# Mutating an antibody against a bacterial Fis family regulator

The target was a bacterial Fis family transcriptional regulator: MPPLRDRREDILPLARQLLAEATIRLKRPIEGLSPRAADQLLRYKWPGNVRELENAMERAVALARVNRTDFDDLPEEVRQAVPVPSPSGHVKALEEVEKEYILAVLALNDGNQTRTAEQLEIGSATLYRKLKKFGAEAGDGEPDSS

The starting antibody Fv, numbered sequentially along each chain, was: VH: QVQLQQSDAELVKPGASVKISCKASGYTFTDFYMHWAKQKPEQGLEWIGYIYPADGRTKYNEKFKGKATLTADKSSSTAYMQLNSLTSEDSAVYFCKRDMADHWGQGTTLTVSS VL: DIQMTQSPASLSVSVGETVTITCRASENLKDFLAWYQQKQGKSPQLLVYAADYLEDGVPSRFSGSGSGTQYSLKINSLQSEDFGSYYCQHIGGSPLTFGGGTRLEIK

Co-folded model of the target and the binder:
């Protein structure tokens, strides 16, 4: 069986199945994953594969405060995952991959540019100019929800 | 041609609520945090909070928790700030500003008068 | 929580003079500092980013300097259009932190 990181299309169907099984075992009326939680499951590498995903879903059901599993119910290491570039038949321009990564790290840091620049090992002027370039690009159509 | 266009000045009575809008154009609205700031006449700028339009997360200056509520509408590329239980201390110019140094809204003057 | 102290609070000067405005921070800003000019009734306009980089279109008589906890904005040979208010801002964190401002008036 290939690792989950190599069969990403299976992650959400499997997570929903494992969530439903955990809901029955724990007798909690959890109806599903929020869109934000689902997106975050796709970002993480799952080094422990299906067993790790099962444990994460069981933990999320146990901790949920509402009838839907949300981002905050996920394990910390899953919540902190950032997008990793992956050629999947759509080869992105290097600059596009850079933009997505920088914006994701900035979002992970809740907009803290100082911490973002430190983690990316770039200077303040470099980060500012990259963000300015991204913010001068015309936004054609709906933003990507990924 | 990044632009942040705010709603018109408001004159309101104490105890009312107001909702100020900030429409963004010329960039991808969901890529950047949107901040709000308050400026009373002849005084400095005070940070209110931010919203991240991509997922709606917010953070508030402690001084404005309960006073201000920040929202965003991705379909219209518009950020909103609602101010509740208005008093004369809320009379000010309010700015939206994206998470870059270079672009501010034009400001919305709020006057709370009995 | 970063505290920003801007000085002087006001300054009365003549056209042609050179002025320096100072911003001190309670901790190292790592050059995440901007300078703004604000005309009465208008929004702030960016002059300097990343401590010492001049924004495009800003006259070369403006310059930023400093590092760490102390930063300065210098205006050489003041022009009549330079009167107004000036603010420093820490742009690298949350909350965003502004200096108290400097009002620059014609003598």
């Amino acid at each position: 069986m290939p690792p989950l990181r190599d069969r990403r299309e299976d992650i959400l169907p499997l997570a929903r199945q494992l969530l439903a099984e955990a809901t029955i075992r724990l007798k909690r009326p959890i109806e599903g994953l929020s869109p934000r939680a689902a997106d975050q499951l796709l970002r993480y590498k799952w080094p422990g594969n299906v067993r790790e995903l099962e444990n994460a879903m069981e933990r999320a059901v146990a901790l949920a405060r509402v009838n839907r599993t949300d981002f905050d119910d996920l394990p910390e290491e899953v919540r902190q995952a950032v997008p990793v570039p992956s050629p999947s038949g759509h080869v992105k321009a290097l600059e596009e991959v850079e933009k997505e990564y920088i914006l994701a790290v900035l979002a992970l840091n809740d907009g803290n540019q100082t911490r973002t620049a430190e983690q990316l090992e770039i200077g303040s002027a470099t980060l500012y100019r990259k963000l300015k370039k991204f913010g001068a690009e015309a936004g054609d159509g709906e933003p990507d929800s990924s | 041609q990044v632009q942040l266009q705010q709603s018109d000045a408001e004159l309101v009575k104490p105890g009312a609520s107001v909702k100020i809008s900030c429409k963004a154009s010329g960039y991808t609205f969901t890529d950047f945090y949107m901040h709000w700031a308050k400026q009373k006449p002849e005084q400095g700028l005070e940070w209110i909070g931010y919203i991240y339009p991509a997922d709606g997360r917010t953070k508030y200056n402690e001084k404005f928790k309960g006073k201000a509520t920040l929202t965003a509408d991705k379909s219209s590329s518009t950020a909103y700030m609602q101010l509740n239980s208005l008093t004369s201390e809320d009379s000010a110019v309010y700015f939206c500003k994206r998470d870059m140094a270079d672009h501010w809204g034009q400001g919305t003057t709020l006057t709370v008068s009995s | 929580d970063i505290q920003m102290t801007q000085s002087p609070a006001s300054l009365s000067v003549s056209v042609g003079e050179t002025v320096t405005i100072t911003c001190r921070a309670s901790e190292n800003l790592k050059d995440f500092l901007a300078w703004y000019q604000q005309k009465q009734g208008k929004s702030p306009q960016l002059l300097v980013y990343a401590a010492d980089y001049l924004e495009d279109g800003v006259p070369s008589r403006f310059s930023g300097s400093g590092s760490g906890t102390q930063y300065s904005l210098k205006i050489n040979s003041l022009q009549s259009e330079d009167f107004g208010s000036y603010y420093c801002q820490h742009i690298g964190g949350s909350p965003l932190t502004f200096g108290g401002g400097t009002r620059l008036e014609i003598k």

All structures and outcomes here were predicted by computation, and none was checked by experiment.

## 1. Heavy D31N

Heavy Asp31, in CDR-H1, formed a salt bridge with target Lys99 and lay against Leu103. D31N was predicted to make the antibody an inferior binder to the starting design and was dropped. The complex could not be placed reliably, so the new contacts were unknown, but losing the charge opposite Lys99 was a plausible cause.

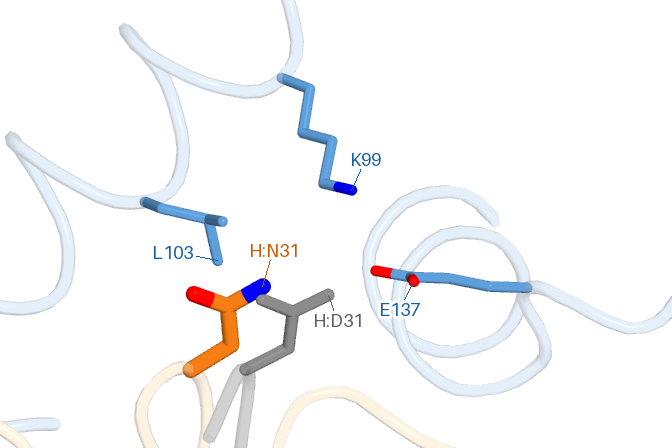
Heavy D31N with target Lys99, Leu103 and Glu137, showing the old side chain in gray, the new in orange and the target in blue. Only one of the repeated predictions is pictured each time, with dashes for its possible hydrogen bonds; the text follows the consensus of the predictions, so the two can differ.

## 2. Heavy Y33F

Heavy Tyr33, in CDR-H1, rested on target Asp110 and Gly111 and hydrogen-bonded to the Gly111 backbone. Y33F produced much tighter predicted binding and became the best design so far. Phe33 kept both neighbors and reached target Ala107, while light Glu55 gained a hydrogen bond to target Tyr128. The hydroxyl's bond may not have repaid the cost of shedding water.

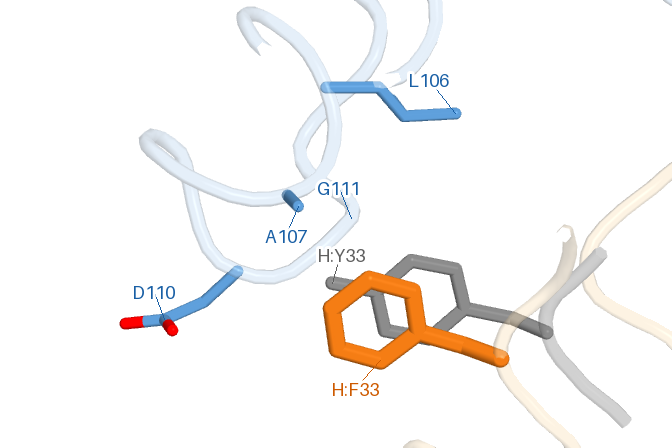
Heavy Y33F with target Ala107, Asp110 and Gly111.

## 3. Light Y49F

Light Tyr49, a framework residue, touched target Ala125 and Tyr128 and hydrogen-bonded to Arg129. The predicted effect of Y49F on binding was unfavorable, so tyrosine stayed. Phe49 touched the same residues without the hydrogen bond, suggesting that this hydroxyl, unlike the previous one, earned its place.

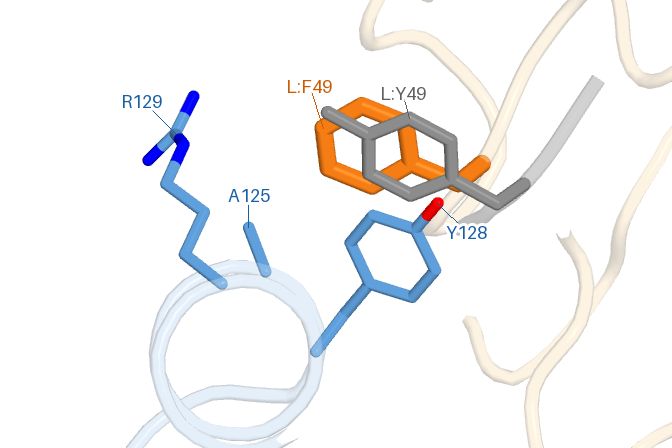
Light Y49F with target Ala125, Tyr128 and Arg129.

## 4. Heavy Y50F

Heavy Tyr50, in CDR-H2, only grazed target Asp110. Y50F was classed as neutral for predicted affinity and was not kept. Phe50 sat more fully against Asp110, but the hydroxyl apparently mattered little.

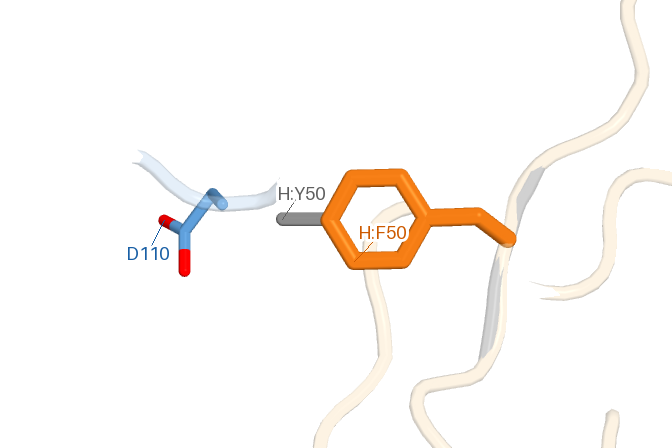
Heavy Y50F with target Asp110, the old binder superimposed on the new pose.

## 5. Heavy D102S

Heavy Asp102, in CDR-H3, brushed target Tyr128 and Lys132. Predicted binding after D102S remained comparable, and aspartate stayed. Ser102 brushed only Tyr128, and heavy Phe32 picked up target Leu103. With no salt bridge to Lys132, the charge probably had little to contribute.

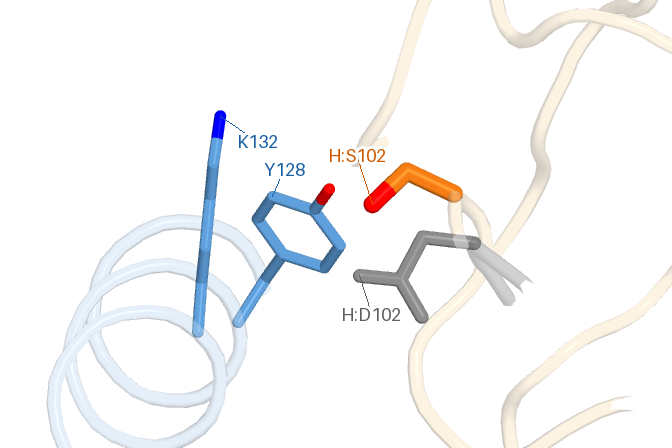
Heavy D102S with target Tyr128 and Lys132.

## 6. Heavy F33I and heavy M100F

Heavy Phe33 covered target Ala107, Asp110 and Gly111, while heavy Met100, in CDR-H3, lay against Tyr128, Leu131 and Lys132. The predicted outcome of F33I with M100F was a large loss, and both were discarded.

Ile33 merely skimmed Asp110 and Gly111. Phe100 kept Leu131 but traded its other partners for Leu106 and Gln113. The salt bridge to target Lys99 also vanished, as did backbone hydrogen bonds involving Gln113 and Ser124, though another formed with Gln113. Either shape change could have unsettled the interface.

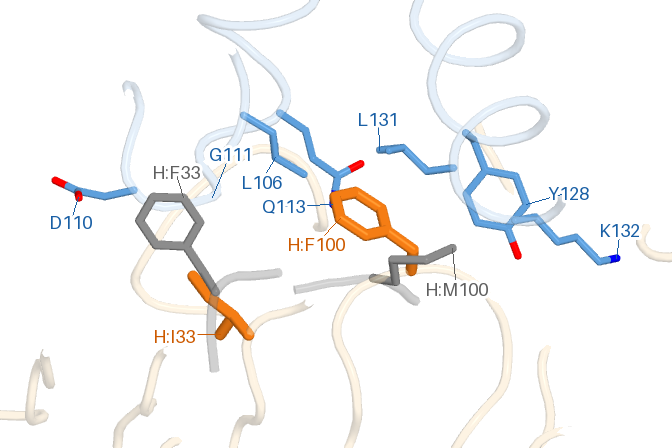
Heavy F33I and M100F with target Leu106, Asp110, Gly111, Gln113, Tyr128, Leu131 and Lys132.

## 7. Light A50Y

Light Ala50, in CDR-L2, sat against target Ser124 and Ala125. A50Y was predicted to make the binder far inferior to the best design so far and was rejected. Tyr50 added contact with Tyr128 and a hydrogen bond to the Ala125 backbone, but the heavy chain lost contacts with target Gly135, Leu131 and Gln113. The bulky ring probably shifted the antibody, costing more than it gained locally.

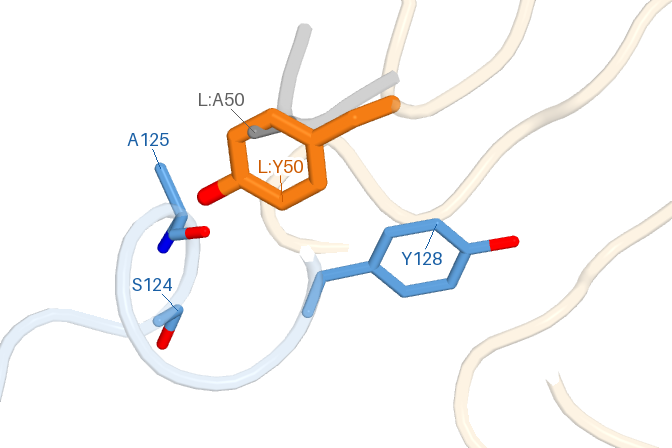
Light A50Y with target Ser124, Ala125 and Tyr128.

## 8. Heavy M100V

Heavy Met100 nestled against target Tyr128, Leu131 and Lys132. M100V produced tighter predicted binding and joined Y33F in the best design so far. Val100 kept the same partners, and heavy Phe32 reached target Leu103. A compact, less flexible hydrophobic side chain may have settled more easily against this helix.

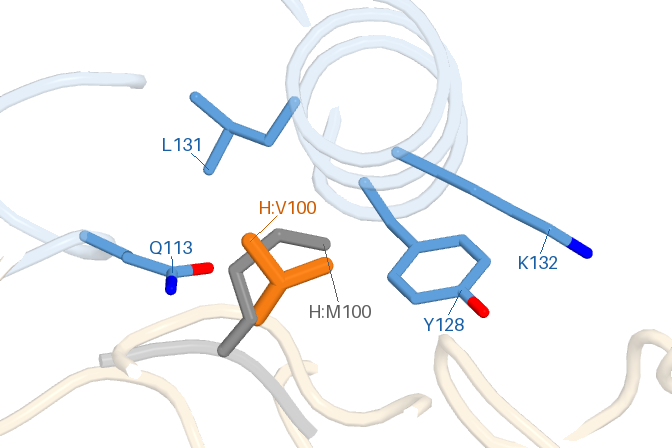
Heavy M100V with target Gln113, Tyr128, Leu131 and Lys132.

## 9. Heavy D55N and heavy D99N

Heavy Asp55, in CDR-H2, formed a salt bridge with target Arg36, and heavy Asp99, in CDR-H3, made a backbone hydrogen bond to target Gln113. The predicted effect of D55N with D99N was unfavorable, and the variant was dropped. Asn99 preserved its bond, but Asn55 had no lasting target contact, and heavy Val100 lost target Lys132. The broken salt bridge was the likelier cause, though this variant alone could not establish that.

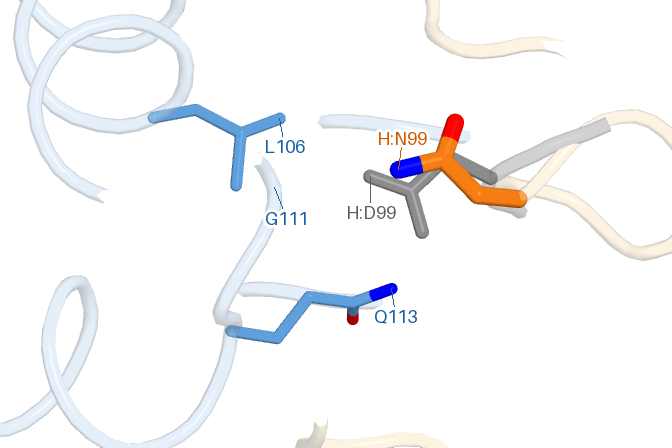
Heavy D99N with target Leu106, Gly111 and Gln113.

## 10. Heavy D55N

Heavy Asp55, the partner of target Arg36, was next mutated alone. D55N was classed as strongly reducing predicted affinity and was rejected. Asn55 again lost touch with the target, and heavy Arg57 no longer lay near Arg36. In this background, the acid may have both held Arg36 and offset the repulsion between the arginines. The milder loss in variant 9 suggested that D99N had partly compensated.

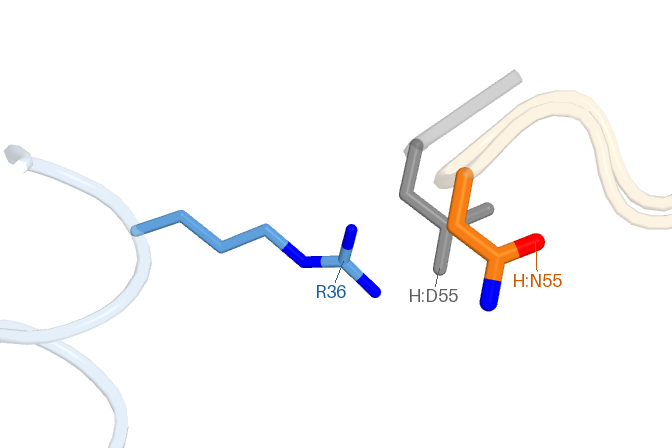
Heavy D55N with target Arg36.

## 11. Heavy Y50N

Heavy Tyr50 lay just within reach of target Asp110. Predicted binding deteriorated after Y50N, so tyrosine stayed. Asn50 made the same faint contact, leaving the loss unexplained at the interface. Since phenylalanine had been tolerated, the ring may have supported neighboring antibody residues.

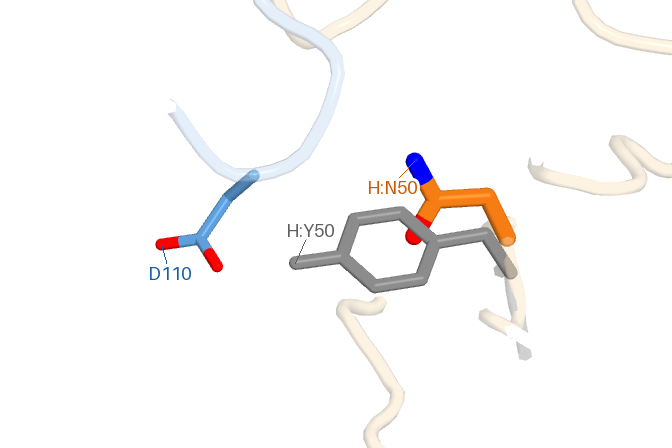
Heavy Y50N with target Asp110.

## 12. Light Y53S and light I91V

Light Tyr53, in CDR-L2, leaned on target Ala125 and Arg129, while light Ile91, in CDR-L3, grazed Gln113. The predicted outcome of Y53S with I91V was a loss, and neither was kept. Val91 still grazed Gln113, but Ser53 hardly reached its partners. Light Tyr49 lost its hydrogen bond to Arg129, and heavy Ala101 lost target Tyr128. Removing the ring may have loosened this patch, although I91V could have contributed.

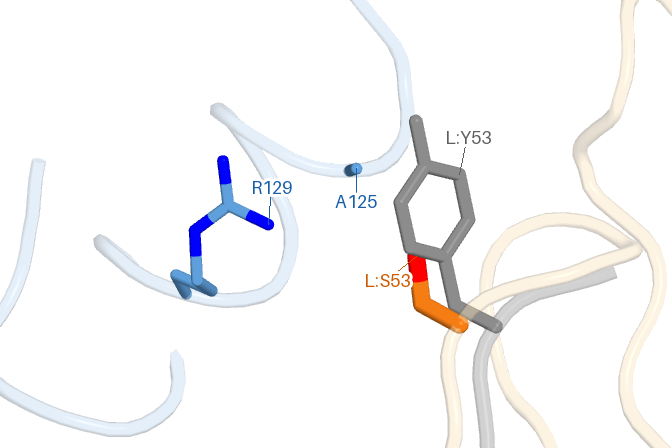
Light Y53S with target Ala125 and Arg129.

## 13. Heavy D99N and light P95E

Heavy Asp99 made a backbone hydrogen bond to target Gln113, whereas light Pro95, in CDR-L3, had no persistent target contact. D99N with P95E was predicted to make the binder superior to the best design so far, and both were carried forward.

Asn99 kept its bond, and Glu95 stayed clear of the target. Light Ser94 gained a hydrogen bond to the target's Asp110 backbone, and heavy Val2 reached target Ala136. Replacing proline may have relaxed CDR-L3, and removing the heavy-chain charge may have eased burial, but neither mutation was tested alone.

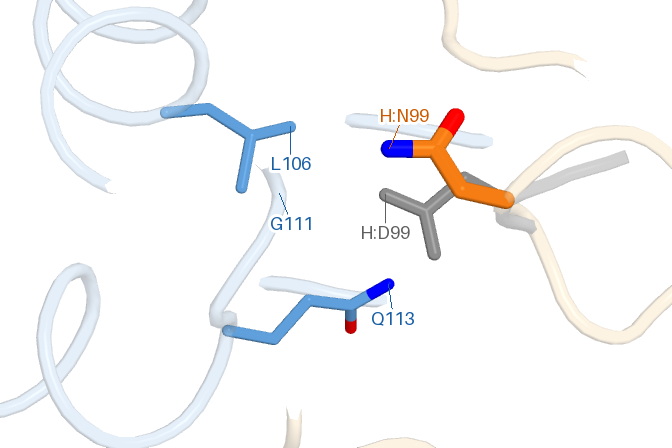
Heavy D99N with target Leu106, Gly111 and Gln113.

## 14. Light L96W

Light Leu96, in CDR-L3, made no regular contact with the target. L96W produced roughly equivalent predicted binding and was not adopted. Trp96 did not engage the target either, so its bulk apparently bought nothing, and heavy Val2 slipped off target Ala136.

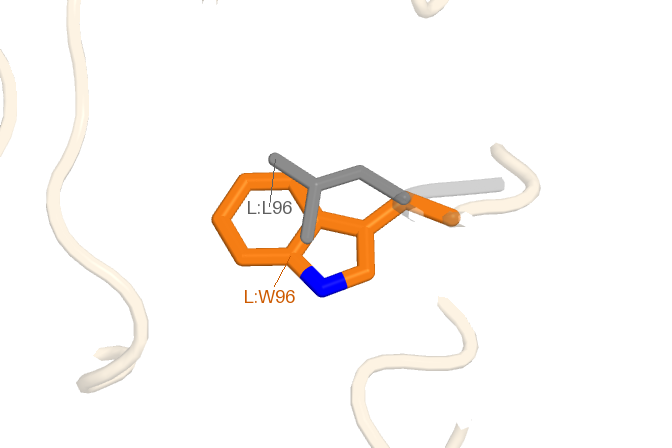
Light L96W, with no target residue close enough to be drawn.

## 15. Heavy D55N and light Y53H

Heavy Asp55 paired with target Arg36, and light Tyr53 rested on target Ala125 and Arg129. D55N with Y53H had essentially no predicted effect on binding, and neither was kept. Asn55 again disengaged, His53 retained only Ala125, and heavy Arg57 left Arg36 and lost its hydrogen bond to target Ala107.

These contacts did not explain why D55N was now tolerated. Either Y53H compensated, or the background containing heavy Asn99 and light Glu95 depended less on the salt bridge.

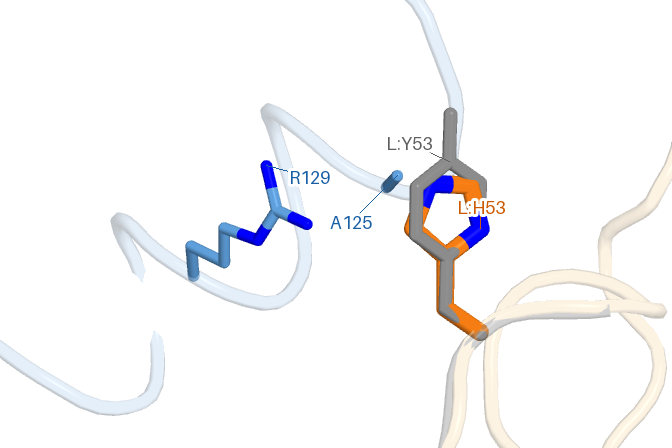
Light Y53H with target Ala125 and Arg129, the old binder superimposed on the new pose.

## 16. Heavy F33M and heavy R57F

Heavy Phe33 lay over target Ala107, Asp110 and Gly111. Heavy Arg57, in CDR-H2, formed a salt bridge with Asp110, hydrogen-bonded to the Ala107 backbone and touched the like-charged Arg36. F33M with R57F was classed as reducing predicted affinity and was discarded.

Met33 lost Ala107, and Phe57 gave up the arginine's partners for target Arg68. Some heavy-chain contacts with target Tyr128, Leu131 and Ala136 also disappeared. Either mutation could have weakened the hold around Ala107 and Asp110.

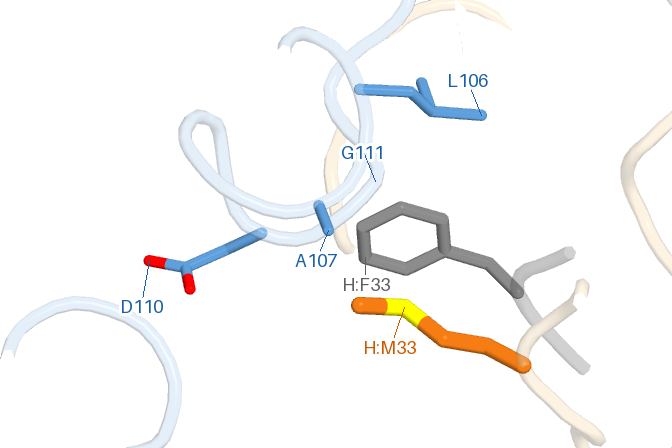
Heavy F33M with target Leu106, Ala107, Asp110 and Gly111.

## The final design and what this target wants

The best design overall was variant 13, carrying heavy Y33F, D99N and M100V and light P95E. It had a confidently modelled interface and was predicted to bind far better than the starting design.

Its sequence was: VH: QVQLQQSDAELVKPGASVKISCKASGYTFTDFFMHWAKQKPEQGLEWIGYIYPADGRTKYNEKFKGKATLTADKSSSTAYMQLNSLTSEDSAVYFCKRNVADHWGQGTTLTVSS VL: DIQMTQSPASLSVSVGETVTITCRASENLKDFLAWYQQKQGKSPQLLVYAADYLEDGVPSRFSGSGSGTQYSLKINSLQSEDFGSYYCQHIGGSELTFGGGTRLEIK

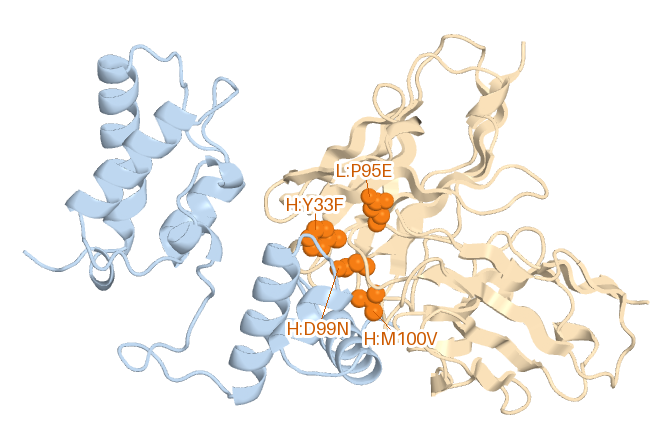
The final complex, with the target in pale blue, the binder in pale orange and the mutated side chains as orange spheres.

The predictions favored hydrophobic side chains of the right shape on the heavy chain: phenylalanine at 33 against target Ala107, Asp110 and Gly111, and compact valine at 100 against Tyr128, Leu131 and Lys132. On the light chain, they favored a small residue at 50 facing target Ser124 and Ala125, and tyrosine at 49 to hydrogen-bond with Arg129. A ring seemed useful at heavy 50 and possibly at light 53.

They also favored acids at heavy 31 and 55, opposite target Lys99 and Arg36, although the need for Asp55 depended on the accompanying mutations. Heavy Arg57, opposite target Asp110, appeared worth keeping, and heavy Asn99 and light Glu95 were favored as a pair. Heavy Phe32 against target Leu131 and Phe134, and light Phe32 and Gly92 against target Gln113 and Thr114, also carried the modelled interface but were never varied.

The predictions argued against bulk at light 50, losing the hydroxyl at light 49 and neutralizing the acids that paired with the target. Isoleucine or methionine at heavy 33 and phenylalanine at heavy 100 were also disfavored, though only in variants with a second mutation.